What makes an antibody Fv a better binder for this DUF2188 domain-containing protein?

The target is a DUF2188 domain-containing protein from Alphaproteobacteria.

Target sequence: MASKGQHVIPSGGKWIVRRAGSLRASNTCNTYAEALSKATTIARNQGSGIFVHGKDGRIVRHIPVSKGGSKSK

Starting antibody Fv, with each chain numbered sequentially from its first residue: VH: EVQLQESGPSLVKPSQTLSLTCSVTGVSITSRAWNWIRKFPGNKFEYMGYINQIGFTYYNPSLKSRISFTRDTSKNQFYLKLNSVTTEDTATYYCAIVSEGIWGAGTTVTVSS VL: DVVMTQSPVSLPVSLGDQASISCRSSQSLLDETGFYYLHWFLQKPGQSPKLLIYKTSNRASGVPDRFSGSGSGTDFTFKISRVEAEDLGVYFCFQTSHRPLTFGGGTKLEIK

In silico complex, binder last:
């Protein structure tokens, strides 16, 4: 079962952000920090979490995100 | 206790497709990232790729046109197919959870006419 | 691909000796999350690889404290403070900081 939310995935020396269940990347980013920032924006708008994939495929981080988000980050 | 066991043919002819199975006990196939790694003669390991908890796959670019991974959650197994094999694909093939240091025992495949 | 160069290829020892193995990478193993993902494992003939050290210096569960790892950047070292007979086999470093994951060529620890 795919985890719901936004997925931050290493791909070809870059990072992609993809919605759970989508075959298409929503964004392609040059850095992890950029990908995480974009995933956070999308996840806040949807009230969903973020799943970060490691280079060996393991989910290494799960970040819950509240809709309408705090500015404390 | 998590255990992994590779199975498949020990001999494959050149140009055929190599198909291997990794059988998993102790955890669900959907709870981990599953890696394929092979060891050539001479202690040379090559990472082949993974299929993870959500079915996302990564293939080593050196193999990407020839390799595919699938899984069957009802059998708790995941699979490797390697097309168009040559003698250079002769190796011991391992399935593994790399992040936990858990490897199968390995299965040796010889590609020979 | 990141090239992992391991030395020596063969390391003859007497029981009780210290053993030291070097692993060098062709580029820094510091990844985007701030860690060096350089690991060490042992493989004995006919056995599965056994993880010993992960993330440079952390011992895997059940690994005796005579095993240690250190290093940063591109240069990493694995040590056994006092070699025991059960330690004989081939030691490998491997990195998970960059895809594809890559492995050293191995160091055979053997009795001289």
């Amino acid at each position: 079962m795919a985890s719901k939310g936004q997925h931050v995935i290493p791909s070809g020396g870059k990072w992609i952000v993809r919605r759970a269940g989508s075959l298409r990347a929503s964004n392609t980013c040059n850095t992890y920090a950029e990908a995480l920032s974009k995933a956070t924006t999308i996840a806040r708008n949807q009230g969903s979490g973020i799943f970060v994939h490691g280079k060996d495929g393991r989910i290494v981080r799960h970040i819950p995100v509240s809709k309408g988000g705090s500015k404390s980050k | 206790e998590v255990q992994l066991q590779e199975s498949g043919p020990s001999l494959v002819k050149p140009s055929q497709t190599l198909s291997l199975t990794c059988s998993v006990t102790g955890v669900s196939i959907t709870s981990r990232a599953w890696n394929w790694i092979r060891k050539f003669p001479g202690n040379k390991f090559e990472y082949m790729g993974y299929i993870n908890q959500i079915g996302f796959t990564y293939y080593n670019p050196s193999l990407k046109s020839r390799i595919s991974f699938t899984r069957d959650t009802s059998k708790n197994q995941f699979y490797l197919k390697l097309n168009s094999v040559t003698t250079e694909d002769t190796a011991t093939y391992y399935c593994a959870i790399v992040s936990e240091g858990i490897w199968g025992a390995g299965t040796t495949v010889t590609v020979s006419s | 691909d990141v090239v992992m160069t391991q030395s020596p290829v063969s390391l003859p020892v007497s029981l009780g000796d210290q053993a030291s193995i070097s692993c060098r990478s062709s580029q820094s193993l510091l990844d985007e999350t701030g860690f060096y993902y350089l690991h060490w494992f042992l493989q004995k003939p006919g056995q599965s690889p056994k993880l010993l050290i992960y993330k440079t210096s952390n011992r895997a569960s059940g690994v005796p404290d005579r095993f240690s790892g250190s290093g940063s950047g591109t240069d990493f070292t694995f040590k056994i403070s006092r070699v025991e007979a059960e330690d004989l086999g081939v030691y490998f470093c491997f990195q998970t900081s960059h895809r594809p994951l890559t492995f050293g060529g191995g160091t055979k620890l053997e009795i001289k």

No lab measurements went into any of this: the structures and the binding effects described here are all computational predictions.

The first candidate carries two heavy-chain mutations, A33->T in CDR-H1 and I54->W in CDR-H2. Predicted affinity stays about level, so the starting design remains the current lead. The starting design has no reliably modelled placement on the target, so there are no trustworthy old contacts to compare with. In the candidate, heavy-chain T33 hydrogen-bonds to the backbone of target G57 and rests against that glycine, while heavy-chain W54 hydrogen-bonds to target S3 and lies against S3, H7, F51 and I59. A large aromatic side chain can cover a lot of surface, but the contacts don't explain why this brings no predicted gain.

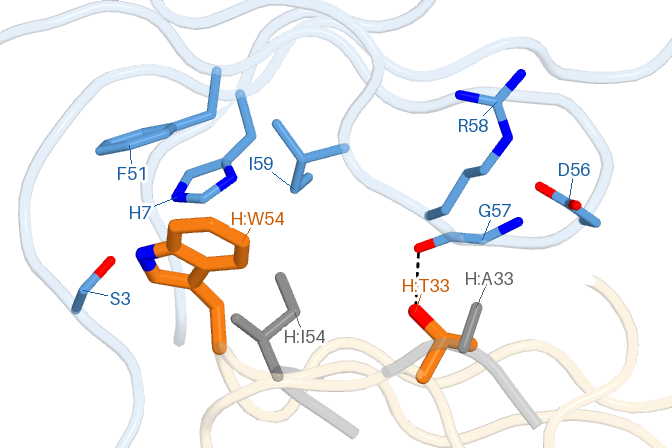
Close-up of heavy-chain A33->T and I54->W, with the old side chains in gray, the new ones in orange and target residues S3, H7, F51, D56, G57, R58 and I59 in blue. The close-ups each come from a single predicted structure, whose polar contacts are dashed; the text goes by what most predictions agree on, which may be fewer bonds.

Next come heavy-chain F56->L in CDR-H2 and light-chain D31->S in CDR-L1, again on the starting design. This pair underperforms the current lead in silico, and the starting design is kept. Neither the old nor the new residues have a dependable modelled position, so no contact can be blamed. L is still greasy but smaller than F and not aromatic, and S removes a negative charge; either change, or both, could matter. The pair doesn't separate them.

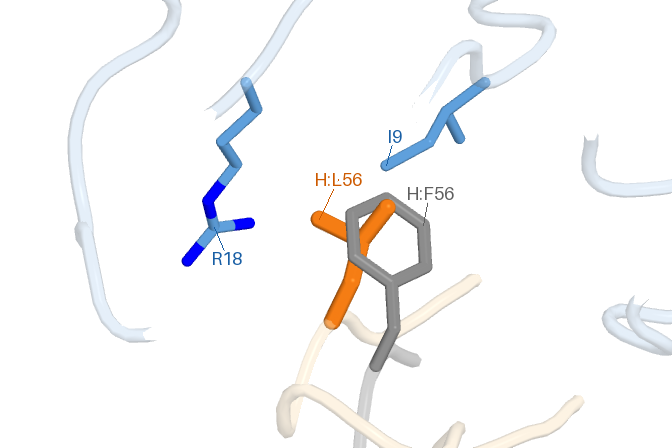
Close-up of heavy-chain F56->L, with target residues I9 and R18 drawn.

The next candidate has a single mutation, light-chain R99->E in CDR-L3. It outperforms the starting design by a wide margin in silico and becomes the current lead. R99 had no reliable placement, but E99 does: it sits against target S11 and K55 and hydrogen-bonds to the backbone of target G12. The likely reason is charge. An acidic side chain suits the neighborhood of a target lysine, where an arginine would bring a second positive charge.

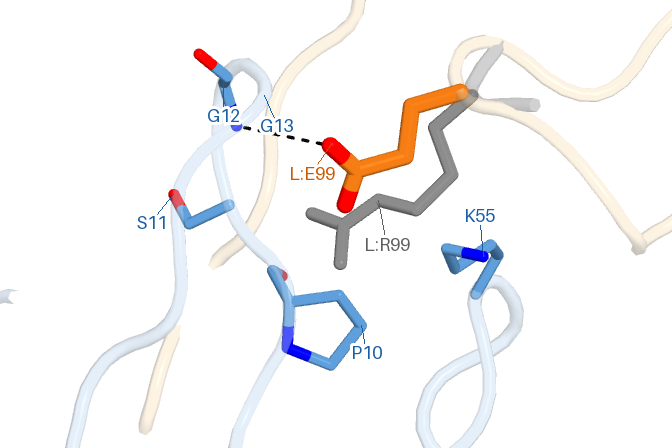
Close-up of light-chain R99->E, with target residues P10, S11, G12, G13 and K55 drawn.

If one acid helps near target K55, what about another? Light-chain S97->D, also in CDR-L3, tests that on its own. Predicted affinity falls sharply, and the E99 design stays the lead. In the lead, the backbone of light-chain S97 hydrogen-bonds to target K55. D97 keeps that bond, adds a salt bridge to the same lysine and gains a backbone-to-backbone hydrogen bond with target G12. However, the whole binder shifts. Heavy-chain Y50 leaves target D56 for a hydrogen bond to H53, heavy-chain I54 loses target H7 and R18, and heavy-chain N52 and Q53 pick up G57 and R58. The new contacts look good on paper, so they don't account for the size of the drop; the lesson is that a matching charge isn't enough by itself.

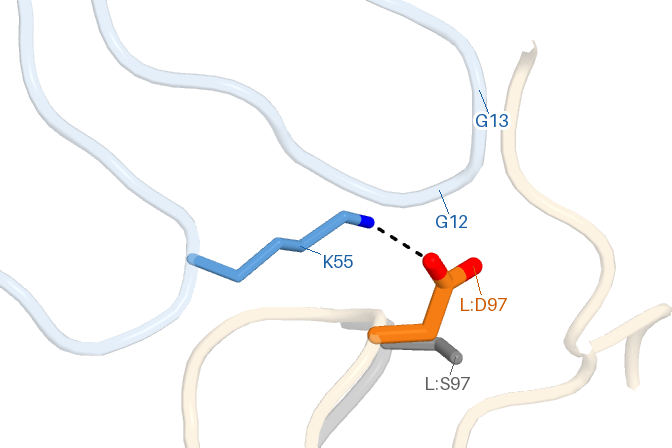
Close-up of light-chain S97->D, with the old binder laid onto the new pose and target residues G12, G13 and K55 drawn.

Light-chain E32->I in CDR-L1 and S97->T in CDR-L3 are tried together next. The pair is predicted to be strongly deleterious, so the lead doesn't change. Before the mutations, light-chain E32 lies against target W15 and Y32 and forms a salt bridge with target K55, while the S97 backbone holds its hydrogen bond to that same lysine. Afterwards, neither I32 nor T97 can be placed with confidence. Isoleucine has no charge to offer a lysine, which plausibly contributes, but the share owed to S97->T is unknown.

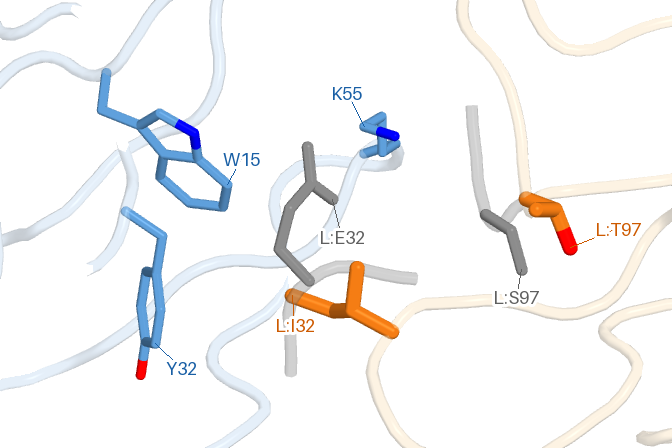
Close-up of light-chain E32->I and S97->T, with target residues W15, Y32 and K55 drawn.

Two more acids arrive with heavy-chain Q53->E in CDR-H2 and light-chain Y37->E in CDR-L1. Together they raise predicted affinity, and this design is the new current lead. Heavy-chain residue 53 rests against target I59 both before and after. The clearer change is at light-chain 37, where Y only grazes target V60 but E forms a salt bridge with target R58. Opposite charges make that a sensible source of the gain, though the two mutations aren't separated here. One oddity is that light-chain K55 now sits close to target R58, positive near positive.

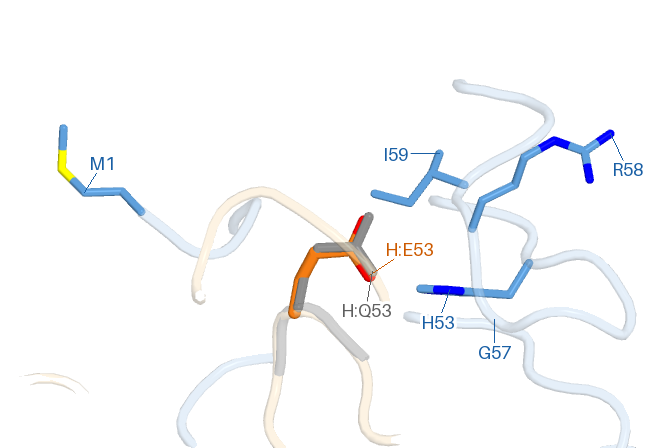
Close-up of heavy-chain Q53->E, with target residues M1, H53, G57, R58 and I59 drawn.

Light-chain G34->N, in CDR-L1, goes onto that lead alone. It is predicted to be neutral, and the lead stays put. Neither G34 nor N34 keeps a lasting contact with the target, which would fit the flat result. Elsewhere, heavy-chain I54 loses target R18 and heavy-chain F56 loses target S11, apparently without much predicted cost.

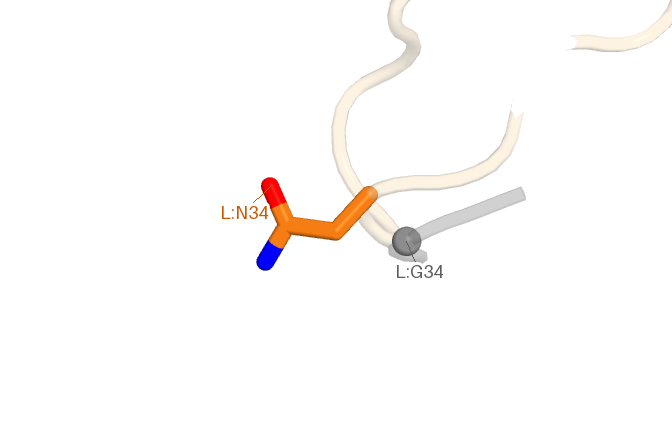
Close-up of light-chain G34->N, with no target residue close enough to be drawn.

Heavy-chain S31->V in CDR-H1 comes with light-chain T96->Q in CDR-L3. In silico the pair performs on a par with the lead, which is retained. Heavy-chain S31 has no lasting target contact, and V31 merely brushes target M1. Light-chain T96 skims target K55, D56 and R58, whereas Q96 lies against D56 and hydrogen-bonds to it. The backbone of heavy-chain S99 also gains a hydrogen bond to D56, but heavy-chain V98 loses its contact there and heavy-chain I54 loses R18. Gains and losses may simply offset each other.

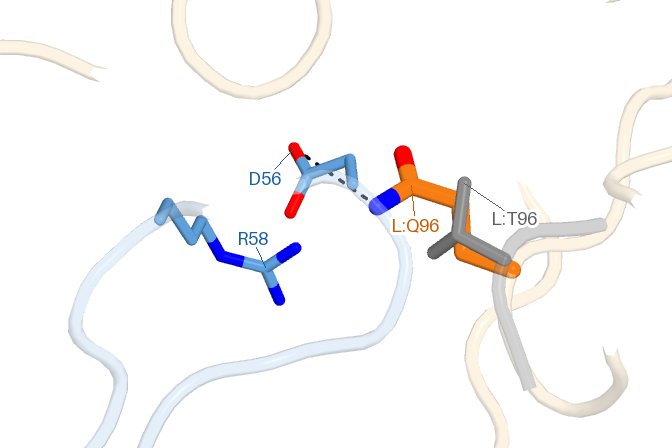
Close-up of light-chain T96->Q, with target residues D56 and R58 drawn.

Now heavy-chain T30->S in CDR-H1 and light-chain K55->Q in CDR-L2, where the second mutation removes the positive charge sitting near target R58. Predicted affinity drops heavily, and the lead is unchanged. Heavy-chain T30 rests against target M1, while the smaller S30 only skims A2. Light-chain Q55 still brushes R58, now without the like charge. Heavy-chain N35 also loses its hydrogen bond to the backbone of target D56, and heavy-chain V98 loses its contact with D56. Easing a charge clash would normally be expected to help, so the local contacts don't explain a fall this large, and the pair leaves open which mutation is responsible.

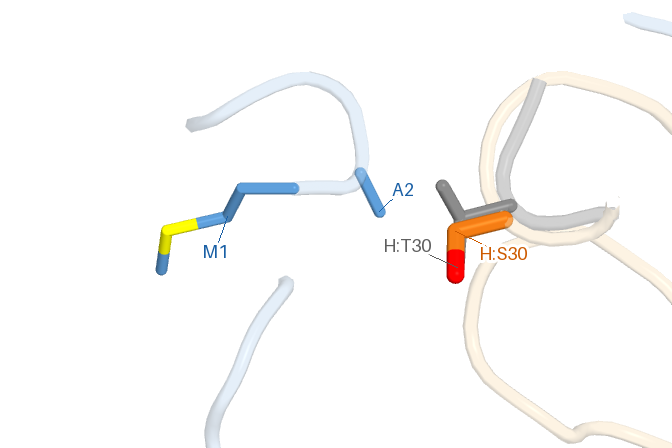
Close-up of heavy-chain T30->S, with target residues M1 and A2 drawn.

Heavy-chain S31->T in CDR-H1 is paired with light-chain E99->K in CDR-L3. This candidate is far behind the lead in silico, and the lead stands. Heavy-chain residue 31 has no lasting target contact as either S or T. At light-chain 99, E lies against target K55 and hydrogen-bonds to the backbone of G12; K turns to target P10, hydrogen-bonding to its backbone, yet still lies against K55. Two lysines side by side repel, which is the likeliest reason for the fall. Heavy-chain N35 also loses the D56 backbone, and heavy-chain I54 loses H7 and R18.

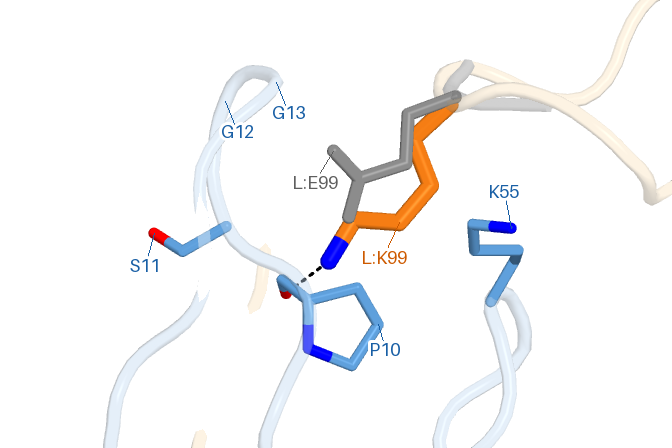
Close-up of light-chain E99->K, with target residues P10, S11, G12, G13 and K55 drawn.

Heavy-chain Y50->R, in CDR-H2, is another single mutation. It is predicted to be deleterious, so the lead is kept. Y50 lies against target D56 and G57. R50 stays on D56, gives up G57, and reaches target K55, with hydrogen bonds to the backbones of P10 and K55. Heavy-chain I54 gains target I9 and light-chain E99 gains P10. Despite the added contacts, a positive side chain pressed against a lysine is a plausible penalty.

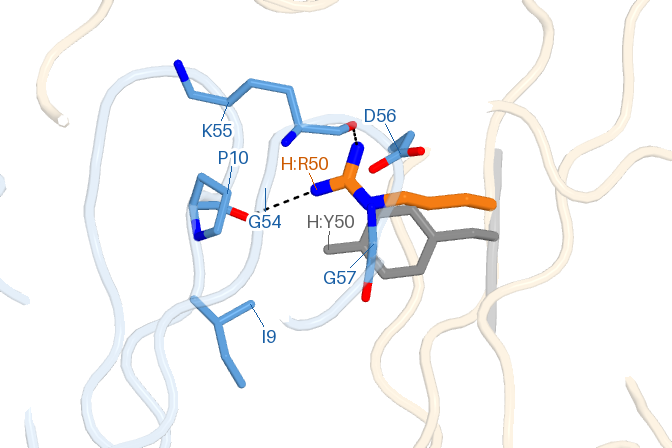
Close-up of heavy-chain Y50->R, with target residues I9, P10, G54, K55, D56 and G57 drawn.

The following candidate combines heavy-chain E53->Q, which restores the original residue in CDR-H2, with light-chain E99->D in CDR-L3. Predicted affinity hardly moves, and the lead holds. Heavy-chain Q53 rests on target I59 just as E53 does. Light-chain D99 keeps the hydrogen bond to the G12 backbone but loses its contact with target K55, as might be expected of a shorter side chain. Heavy-chain F56 loses S11 and heavy-chain V98 loses D56. D keeps the negative charge, which may be why the swap is tolerated.

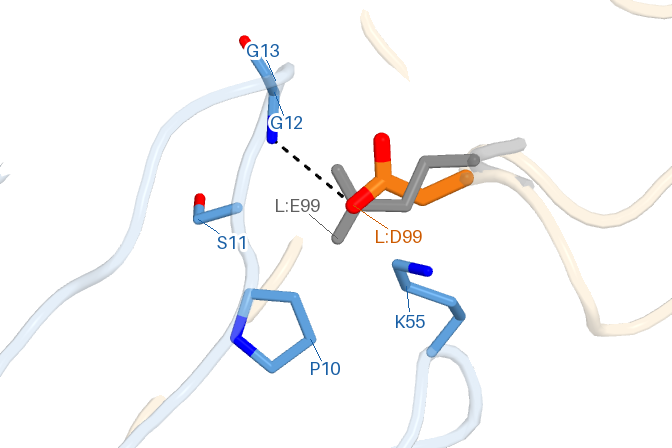
Close-up of light-chain E99->D, with target residues P10, S11, G12, G13 and K55 drawn.

Heavy-chain A33->T returns, this time with heavy-chain S99->H in CDR-H3. The combination is predicted to be strongly deleterious, and the lead remains. Locally little looks wrong: T33 stays against target G57 and adds a hydrogen bond to its backbone, and H99 still lies against target R58 as S99 did. The losses are nearby, where heavy-chain N35 and V98 let go of D56 and light-chain L101 lets go of K55. H is much bulkier than S, so crowding is one possible cause, but the pair doesn't prove it.

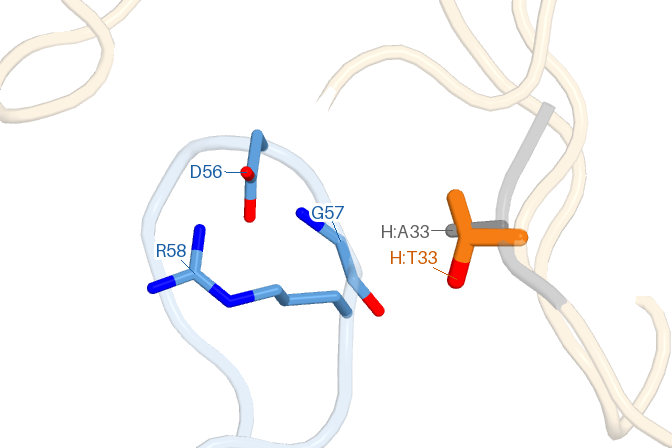
Close-up of heavy-chain A33->T, with target residues D56, G57 and R58 drawn.

Light-chain E99->D is then tried by itself. It comes out predicted neutral, and the lead is not replaced. D99 keeps its hydrogen bond to the G12 backbone and touches target S11 in place of K55. Heavy-chain N35 loses its hydrogen bond to the D56 backbone, and heavy-chain F56 loses S11. As both residues are acidic, the shared charge probably matters more than the difference in length. The result also suggests that heavy-chain E53->Q added little of its own in the earlier pair.

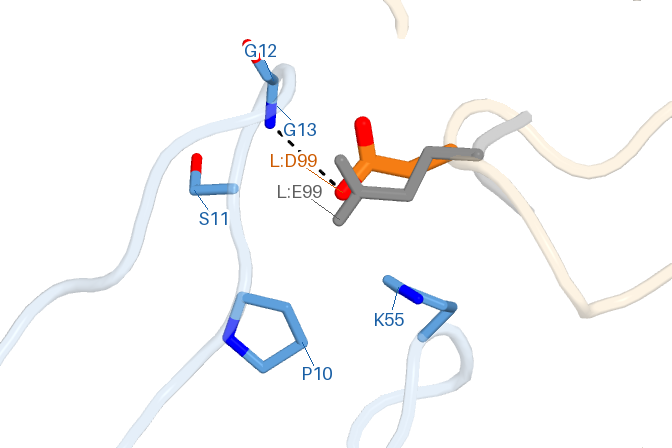
Close-up of light-chain E99->D on its own, with target residues P10, S11, G12, G13 and K55 drawn.

Heavy-chain S99->Q in CDR-H3 and light-chain E99->M in CDR-L3 change both residues numbered 99. Predicted affinity falls a long way, and the lead survives. The old heavy-chain S99 lies against target R58, and the old light-chain E99 has its K55 contact and G12 backbone bond. Neither replacement can be positioned reliably. M is similar in size to E but uncharged, so losing the negative charge is a reasonable suspect, with an unknown part played by the larger Q.

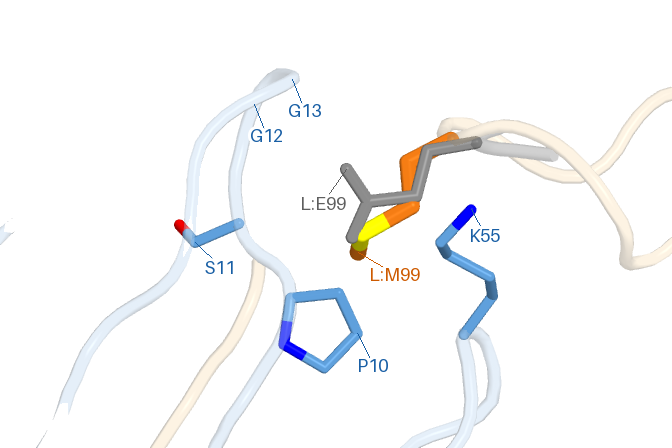
Close-up of light-chain E99->M, with target residues P10, S11, G12, G13 and K55 drawn.

Heavy-chain S31->R in CDR-H1 and light-chain T33->Y in CDR-L1 come next. The pair outperforms the lead in silico and takes its place. Heavy-chain R31 only skims target A2. Light-chain T33 touches target Y32 alone, whereas Y33 spreads over W15, Y32, V52, H53 and V60 and hydrogen-bonds to the backbone of H53. Heavy-chain E53 also gains a hydrogen bond to target S3. A broad aromatic ring suits a patch made of aromatic and greasy residues, so Y33 is the more likely contributor, though R31 wasn't tested apart from it.

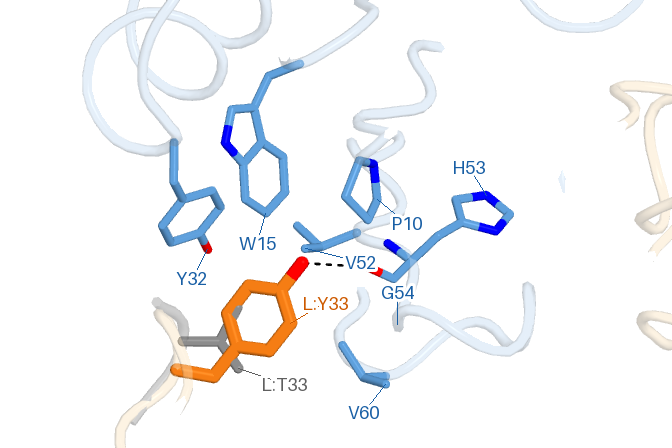
Close-up of light-chain T33->Y, with target residues P10, W15, Y32, V52, H53, G54 and V60 drawn.

Light-chain Y33->G in CDR-L1 and S97->F in CDR-L3 are made on that new lead. The result is a large predicted loss, so the lead is not replaced. G33 has no side chain to cover the patch that Y33 occupies, and no lasting contact remains there. F97 lies against target G12, G13 and K55 and forms a backbone-to-backbone hydrogen bond with G12, but the binder as a whole adopts a different pose. Losing the tyrosine is a natural suspect, while the bulk of F97 may also have a part.

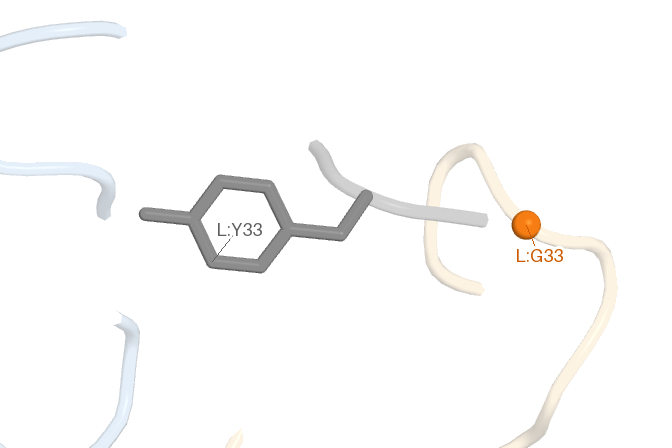
Close-up of light-chain Y33->G, with the old binder laid onto the new pose and no target residue close enough to be drawn.

The best design overall is therefore the one with heavy-chain Q53->E and S31->R and light-chain R99->E, Y37->E and T33->Y. It is predicted to be far better than the starting design, and its modelled interface is a confident one.

Final design: VH: EVQLQESGPSLVKPSQTLSLTCSVTGVSITRRAWNWIRKFPGNKFEYMGYINEIGFTYYNPSLKSRISFTRDTSKNQFYLKLNSVTTEDTATYYCAIVSEGIWGAGTTVTVSS VL: DVVMTQSPVSLPVSLGDQASISCRSSQSLLDEYGFYELHWFLQKPGQSPKLLIYKTSNRASGVPDRFSGSGSGTDFTFKISRVEAEDLGVYFCFQTSHEPLTFGGGTKLEIK

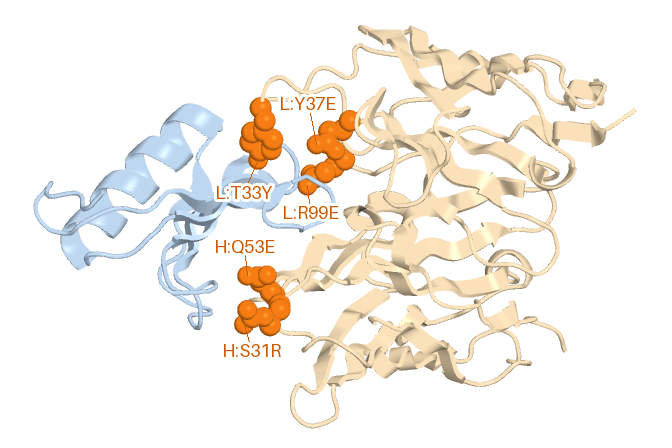
The whole final complex, with the target in pale blue, the binder in pale orange and the side chains that differ from the start as orange spheres.

So what does this target seem to want? Above all, the predictions favor acids on the light chain facing the target's basic residues. Position 99 wants E or D near target K55; R, K and M all fare much worse, though K and M were tested only in pairs. E32 also pairs with K55, and E37 with target R58, with the same caveat about companions. Placement still matters, since S97->D makes a salt bridge and is nevertheless predicted to be far worse. Keeping S at light-chain 97 looks safest, as T and F also sit in losing pairs.

Light-chain 33 favors a large aromatic that can cover target W15, Y32, V52, H53 and V60. On the heavy chain, Y50 beside target D56 and G57 is worth keeping, and R is a poor substitute. F56, which lies against target I9, S11 and I16 in the final model, is probably best left aromatic, and S99 best left small, though both hints come from paired mutations. N35 and V98, which meet target D56, were never mutated, so their importance is only inferred.

Some positions look forgiving: light-chain 34 accepts N, and heavy-chain 53 seems to accept Q or E, at least before E53 gains its bond to target S3. Heavy-chain 31 and 33 remain unsettled, because their results follow their partners. Heavy-chain T30 and light-chain K55 are best left alone until they are tested separately. Overall, the predictions advise against adding positive charge near target K55, and against judging a mutation by its new contacts without checking that the rest of the binder stays in place.